# A minibinder interface on an Aha1-like domain

The starting design was an 83-residue minibinder, modelled with three strands lying against its target, an Activator of Hsp90 ATPase homologue 1/2-like C-terminal domain-containing protein.

Target sequence: MNPDRIEKEVVLKAPLERVWRAISDADEFGQWFGVRFDGPFVPGTSVTGVMTPTAVDEEVAKAQQPYAGQADRWQIVAVEPPRRLAFRWHPFGVEDGEDEASQPTTLVEFTLEDTSGGVLLRIVESGFEAIPAARRQSAFEGNSEGWSAQTELIRKYLTLSEKM

Starting design: MSEFAREVLELAEEEDLTDEELEAYAERAFREYYGPDDYKLGYVAQRENEDGTYTLFIAIPRRNRNGNGFSGFFLFIFEFRKR

All structures here were computed, and every effect was judged from a predicted interface rather than measured.

The binder's Tyr43, Arg47 and Phe57 rested on the target helix carrying Glu59, Lys62 and Ala63. Farther along that helix, target Tyr67 lay among binder Ala59, Pro61 and Phe73. Binder Arg62 reached a target loop at Phe92 and Glu95, while binder Phe76 and Phe78 met another target helix at Gly142 and Glu145. In each round, a script made one or more changes to the incumbent, the best design up to that point.

## The rim of the target's Tyr67 site and the Glu95 loop

Round 1 tried S2N/R65H, and the predicted effect was negative. Binder Ser2 had only grazed target Glu141, and binder Arg65 had been just as lightly in touch with target Glu95. The variant could not be placed reliably, so its contacts offered no explanation, and neither change could be singled out. The starting design remained the incumbent.

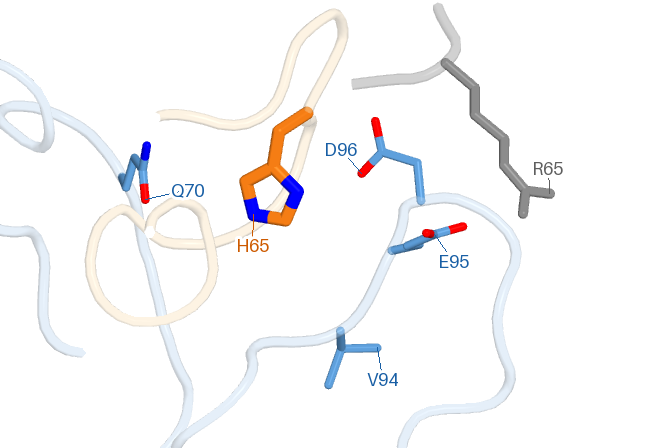
R65H laid onto the earlier design's pose, with the old side chain gray, the new one orange, and target Gln70, Val94, Glu95 and Asp96 blue. In every panel, a dashed line is a polar contact in that particular model; the text goes by what most predictions agree on, which may be fewer bonds.

P61G, in round 2, had a positive predicted effect and was carried forward. In the binder's second strand, Pro61 had leaned on target Pro66 and Tyr67, whereas glycine made a backbone hydrogen bond to Tyr67. Proline restricts the backbone and lacks an amide hydrogen, so removing it may have let the strand fit more comfortably. Binder Arg62 and Phe70 gained contacts with target Arg135 and Tyr67, respectively, although binder Phe74 lost its backbone bond to Tyr67 and binder Phe78 left target Glu145.

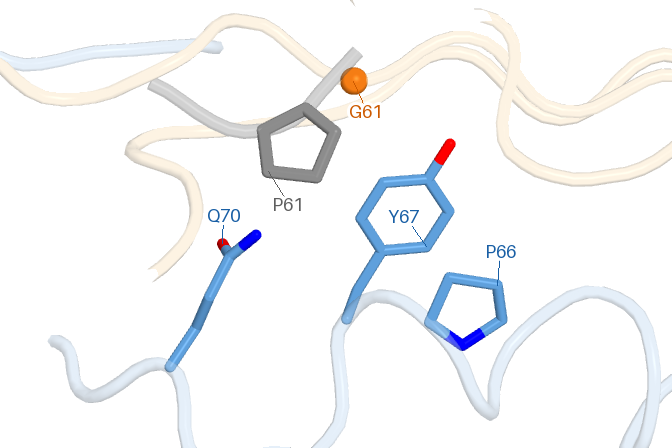
P61G beside target Pro66, Tyr67 and Gln70.

Round 3 introduced F70Y, which joined the incumbent with a positive predicted effect. Both rings, in a binder loop, lay against target Tyr67. The added hydroxyl found no evident partner, and this model lacked both the position's backbone hydrogen bond to target Gln70 and the contact of binder Arg62 with target Arg135. The contacts did not explain the gain.

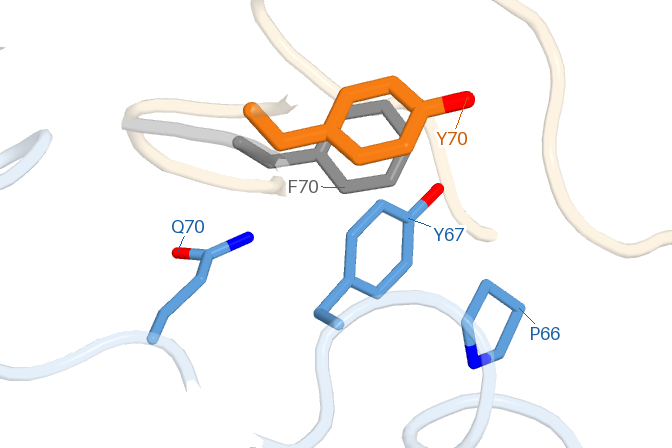
F70Y with target Pro66, Tyr67 and Gln70.

For A45L/R65E in round 4, the predicted effect was strongly negative, and the pair was dropped. Binder Ala45 had no consistent target contact, but binder Arg65 by now formed salt bridges with target Glu95 and Glu98, along with a backbone hydrogen bond to Glu95. A glutamate would plausibly be repelled by that acidic loop. The variant had no dependable placement, however, and the bulkier leucine could also have contributed.

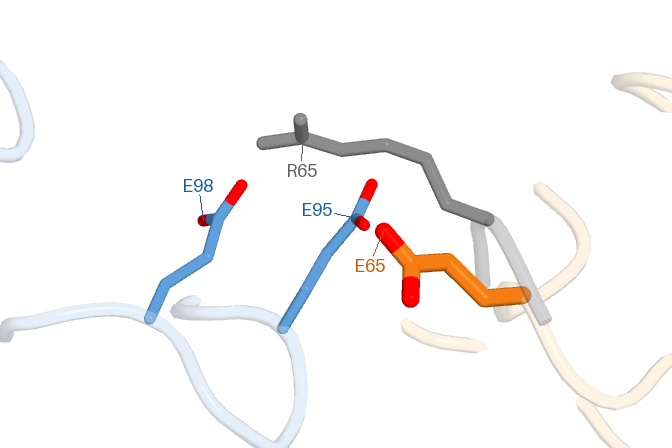
R65E laid onto the earlier design's pose, near target Glu95 and Glu98.

Round 5 made the change S71T; its predicted effect was positive, and it was kept. In the binder's third strand, Ser71 had shared a backbone-to-backbone hydrogen bond with target Gly93. Threonine instead bonded to the backbone of target Phe92 and nestled against Gly93 and Glu95. Its extra methyl group may have improved the fit to this loop while leaving a hydroxyl available.

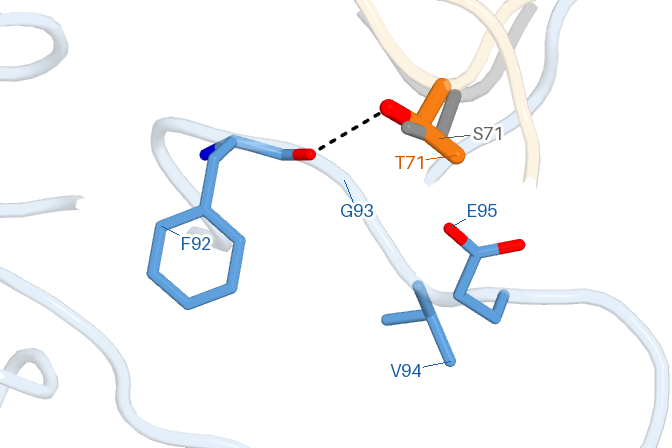
S71T against target Phe92, Gly93, Val94 and Glu95.

## The binder's periphery and the aromatic face of its sheet

The predicted effect of Y33R in round 6 was negative, leaving the incumbent in place. Neither tyrosine nor arginine at this position in the binder's second helix kept up contact with the target. The cause might have lain in the binder's own packing or charge, since the interface showed none.

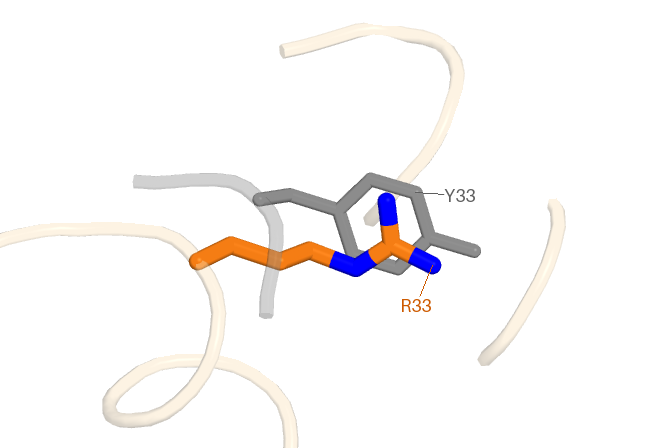
Y33R, with no target residue close enough to draw.

Round 7 tested F74Y, with a negative predicted effect. Binder Phe74, in the third strand, had touched target Gly142. Tyrosine reached target Ser138 and Ala139 as well, and binder Arg62 gained hydrogen bonds to the backbone of target Pro91 and Phe92. These extra contacts did not account for the decline, though the cost of burying a hydroxyl without a partner was one possibility. Phenylalanine stayed.

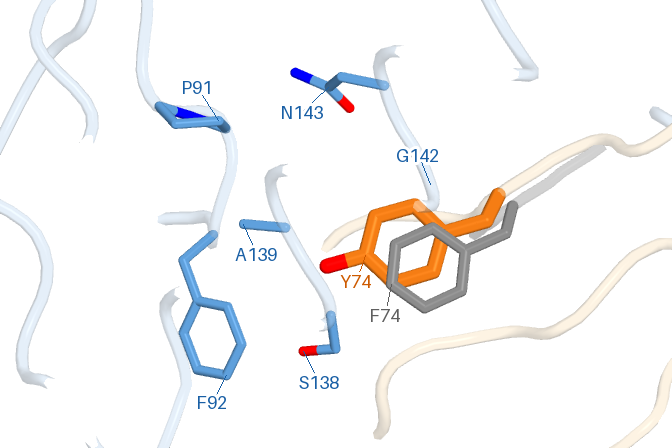
F74Y among target Pro91, Phe92, Ser138, Ala139, Gly142 and Asn143.

In round 8, G42D/F73Y gave a positive predicted effect and became the incumbent. Gly42, in the binder's first strand, had scarcely reached target Pro66 and Tyr67; aspartate pressed against both and hydrogen-bonded to Tyr67. Binder Tyr73 kept the phenylalanine's contacts with target Met51, Gln64 and Tyr67 and added a hydrogen bond to Gln64. Elsewhere, binder Ser2 gained a backbone bond to target Glu145, and binder Arg62 bonded to the backbone of target Pro91 and Phe92. Both changes supplied a polar partner to the same helix, so this round could not divide the credit.

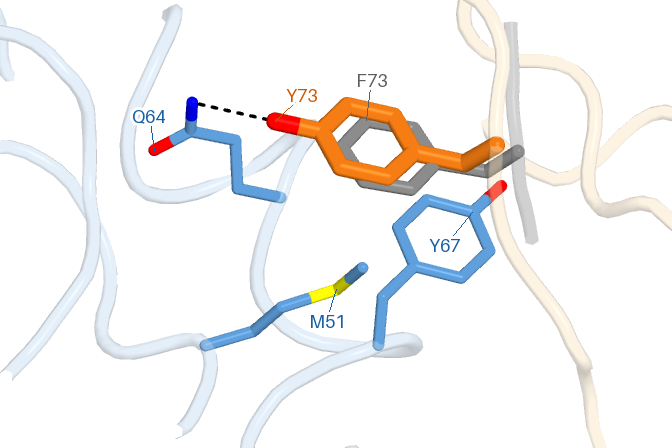
F73Y with target Met51, Gln64 and Tyr67.

E15K/Y33R followed in round 9 and was set aside, its predicted effect negative. Neither binder position held a lasting target contact before or after. Even so, binder Met1 and Ser2 lost their backbone hydrogen bonds to target Glu145, and binder Tyr39 lost its bond to target Ser138. Y33R had already been unfavorable alone, so the part played by E15K remained unknown.

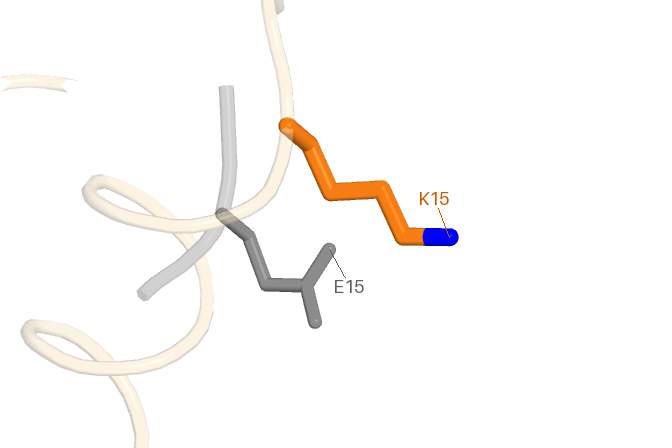
E15K, with no target residue near enough to be shown.

Round 10 combined Y43S/Y73N, and the predicted effect was large and negative. Binder Tyr43 had hydrogen-bonded to target Glu59 and covered Lys62 and Ala63, while serine merely brushed Ala63. Binder Asn73 still met target Tyr67 and bonded to the backbone of Ala63, but gave up Met51 and Gln64. Other contacts came and went across the interface. Small polar side chains probably could not replace the surface of the two rings, although their separate costs were unresolved. Both tyrosines were retained.

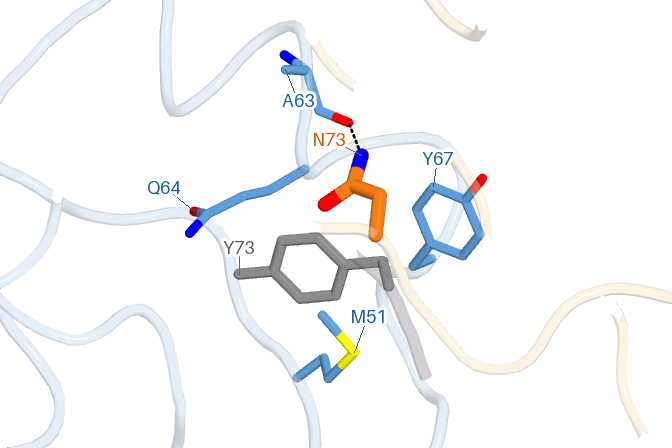
Y73N beside target Met51, Ala63, Gln64 and Tyr67.

## The binder's first strand and loops

With D42L/Y70L, round 11 produced a strongly negative predicted effect and was not carried forward. Binder Asp42 and Tyr70 had both rested on target Tyr67, and in the incumbent's model Tyr70 also made a backbone hydrogen bond to target Gln70. Leucine offers neither a side-chain hydrogen bond nor a flat ring, which may have mattered around Tyr67. The variant's position was too uncertain to check that idea.

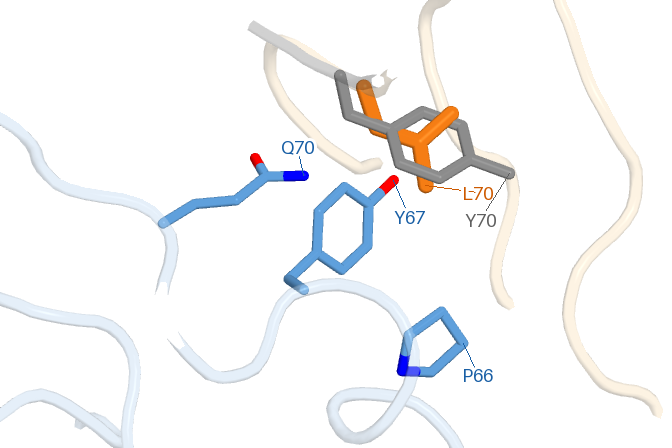
Y70L near target Pro66, Tyr67 and Gln70.

D37E, in round 12, was roughly neutral in its predicted effect, and the incumbent stood. Neither acid in this binder loop engaged the target steadily, which fitted a position tolerant of a conservative change. The one difference was that binder Arg62 came near the similarly charged target Arg135.

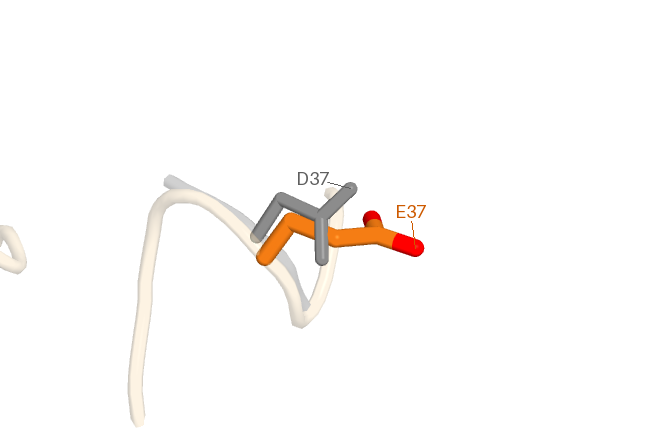
D37E, with no target residue within drawing distance.

Round 13 brought D42H/R65Q, whose predicted effect was strongly negative. Binder His42 reproduced the aspartate's contacts with target Pro66 and Tyr67, including the hydrogen bond, though binder Ala59 lost touch with Tyr67. Binder Gln65 kept the contacts with target Glu95 but could not form the salt bridge to Glu98. Loss of positive charge would fit all three replacements of Arg65, by histidine, glutamate and glutamine, but each came with a second change. The pair was discarded.

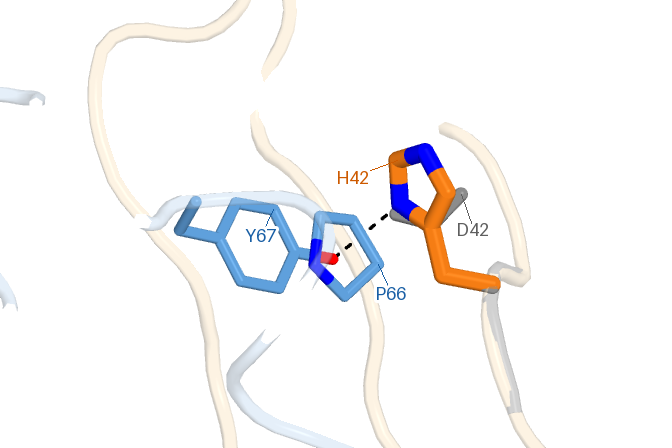
D42H against target Pro66 and Tyr67.

## The target's Glu59 to Tyr67 helix and the backbone at Phe92

In round 14, F57G had a large negative predicted effect. Phe57, in the binder's second strand, had lain over target Glu59 and Val60, and without its side chain no convincing arrangement of the complex emerged. The ring probably supplied nonpolar packing against the helix, although glycine may also have destabilized the strand. The incumbent kept Phe57.

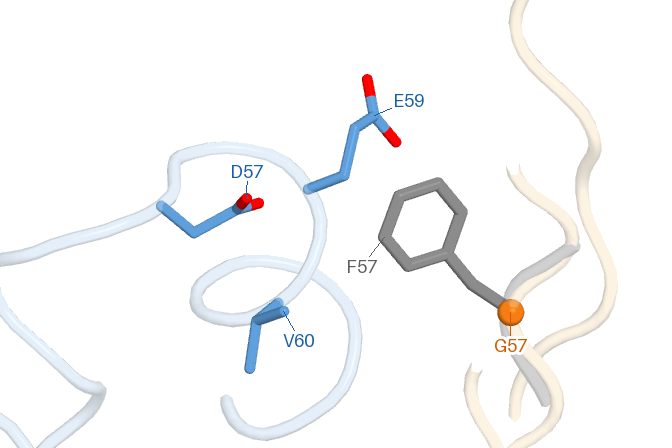
F57G laid onto the earlier design's pose, with target Asp57, Glu59 and Val60.

Round 15 was the reversal Y73F, and the predicted effect came out negative. Phenylalanine still touched target Met51 and Tyr67 but lost both the packing and the hydrogen bond with Gln64. Binder Ser2 and Leu75 also let go of target Glu145 and Ala149, respectively, while binder Phe74 picked up target Ser138. This isolated one half of round 8 and suggested that the hydroxyl was useful in its own right, so Tyr73 stayed.

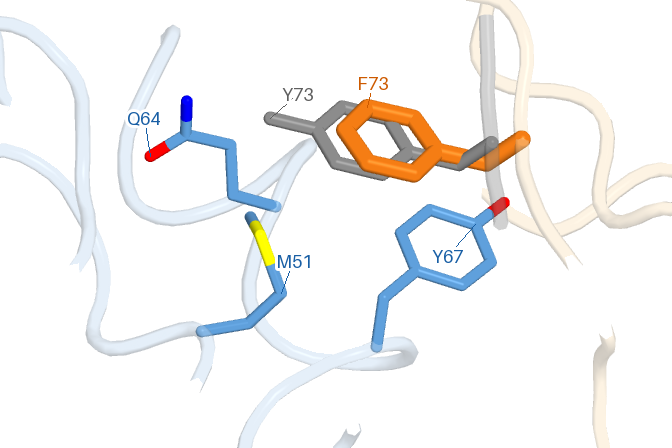
Y73F with target Met51, Gln64 and Tyr67.

R62L, tried in round 16, carried a negative predicted effect and was rejected. Leucine preserved the binder's contact with target Phe92 but not the arginine's hydrogen bonds to the backbone of Pro91 and Phe92. The backbone bonds of binder Met1 and Ser2 shifted from target Glu145 to Glu141, and binder Phe78 lost Glu145. The target loop seemed to favor a hydrogen-bond donor over nonpolar contact alone.

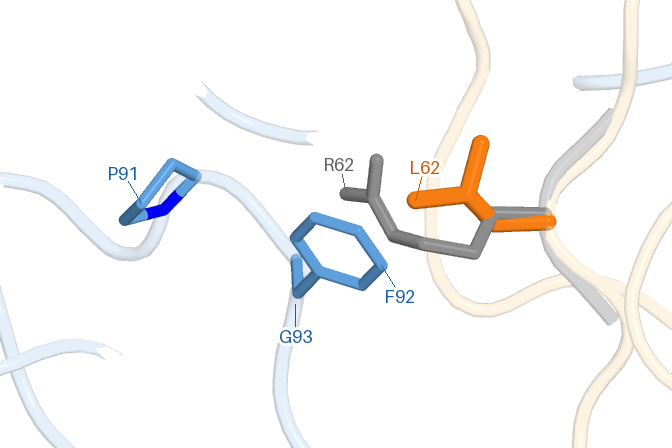
R62L beside target Pro91, Phe92 and Gly93.

Round 17 restored two starting residues with D42G/Y70F; the predicted effect was negative, and the incumbent held. Binder Gly42 only skimmed target Pro66 and Tyr67, without the hydrogen bond, while binder Phe70 made the same contacts as tyrosine. Binder Ala59 also parted from Tyr67. The visible loss centered on position 42, but F70Y alone had helped earlier, so either reversal could have contributed.

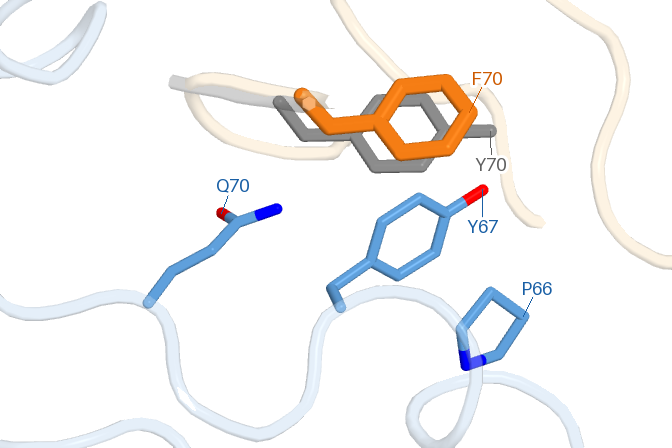
Y70F with target Pro66, Tyr67 and Gln70.

For R47M in round 18, the predicted effect was strongly negative, and arginine was retained. Arg47, in the binder's first strand, had lain along target Glu59 and formed a salt bridge with it. Methionine is also long and flexible but uncharged, and the variant could not be positioned with confidence. The charge pair was therefore a likely anchor at this end of the helix.

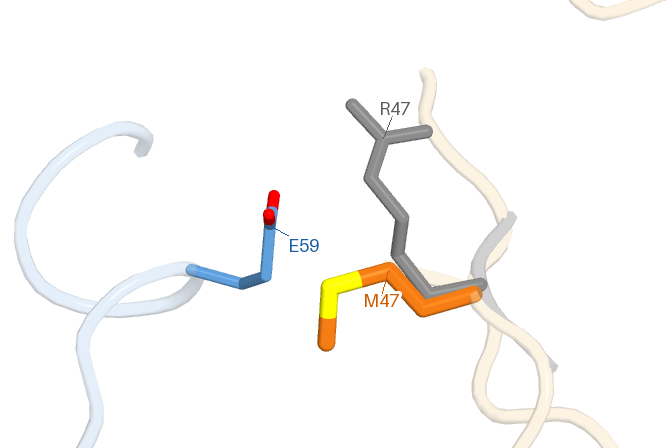
R47M laid onto the earlier design's pose, next to target Glu59.

## The whole interface

The best design overall came from round 8 and carried G42D/P61G/F70Y/S71T/F73Y. Relative to the start, the combined predicted effect was strongly positive, and the interface was modelled with confidence.

Final design: MSEFAREVLELAEEEDLTDEELEAYAERAFREYYGPDDYKLDYVAQRENEDGTYTLFIAIGRRNRNGNGYTGYFLFIFEFRKR

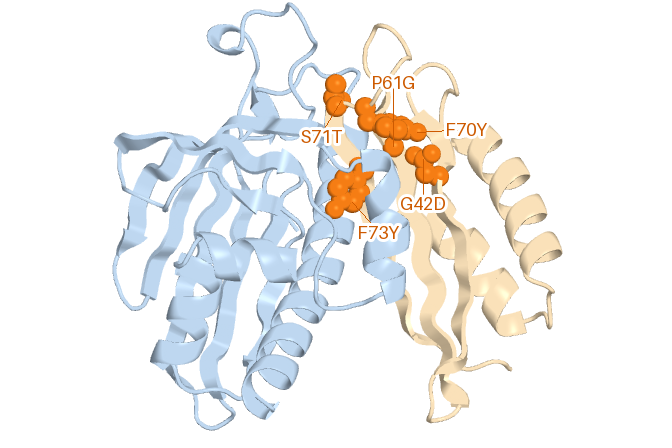
The whole final complex, with the target pale blue, the binder pale orange, and the side chains that differ from the start as orange spheres.

The predictions favored a binder that covered the target helix from Glu59 to Tyr67 with aromatic rings and well-placed polar groups. At the Glu59 end, this meant a positive charge at binder position 47 and a ring at 57, with Tyr43 alongside. At the other end, it meant tyrosines at binder positions 70 and 73, the latter bonding to target Gln64, and glycine rather than proline at 61. Binder Asp42 also bonded to target Tyr67, though neither it nor Tyr43 was tested alone.

Along the target loop from Pro91 to Glu98, the models preferred binder Thr71 and Arg62 as partners for the backbone, and probably Arg65 for the acidic side chains. The helix around target Glu145 was met by the binder's amino terminus and its nonpolar residues 74 to 78, with phenylalanine preferred to tyrosine at 74. The predictions argued against stripping away the binder's interface rings, removing the charge from its target-facing arginines, or putting arginine at position 33, even though that position made no steady contact with the target.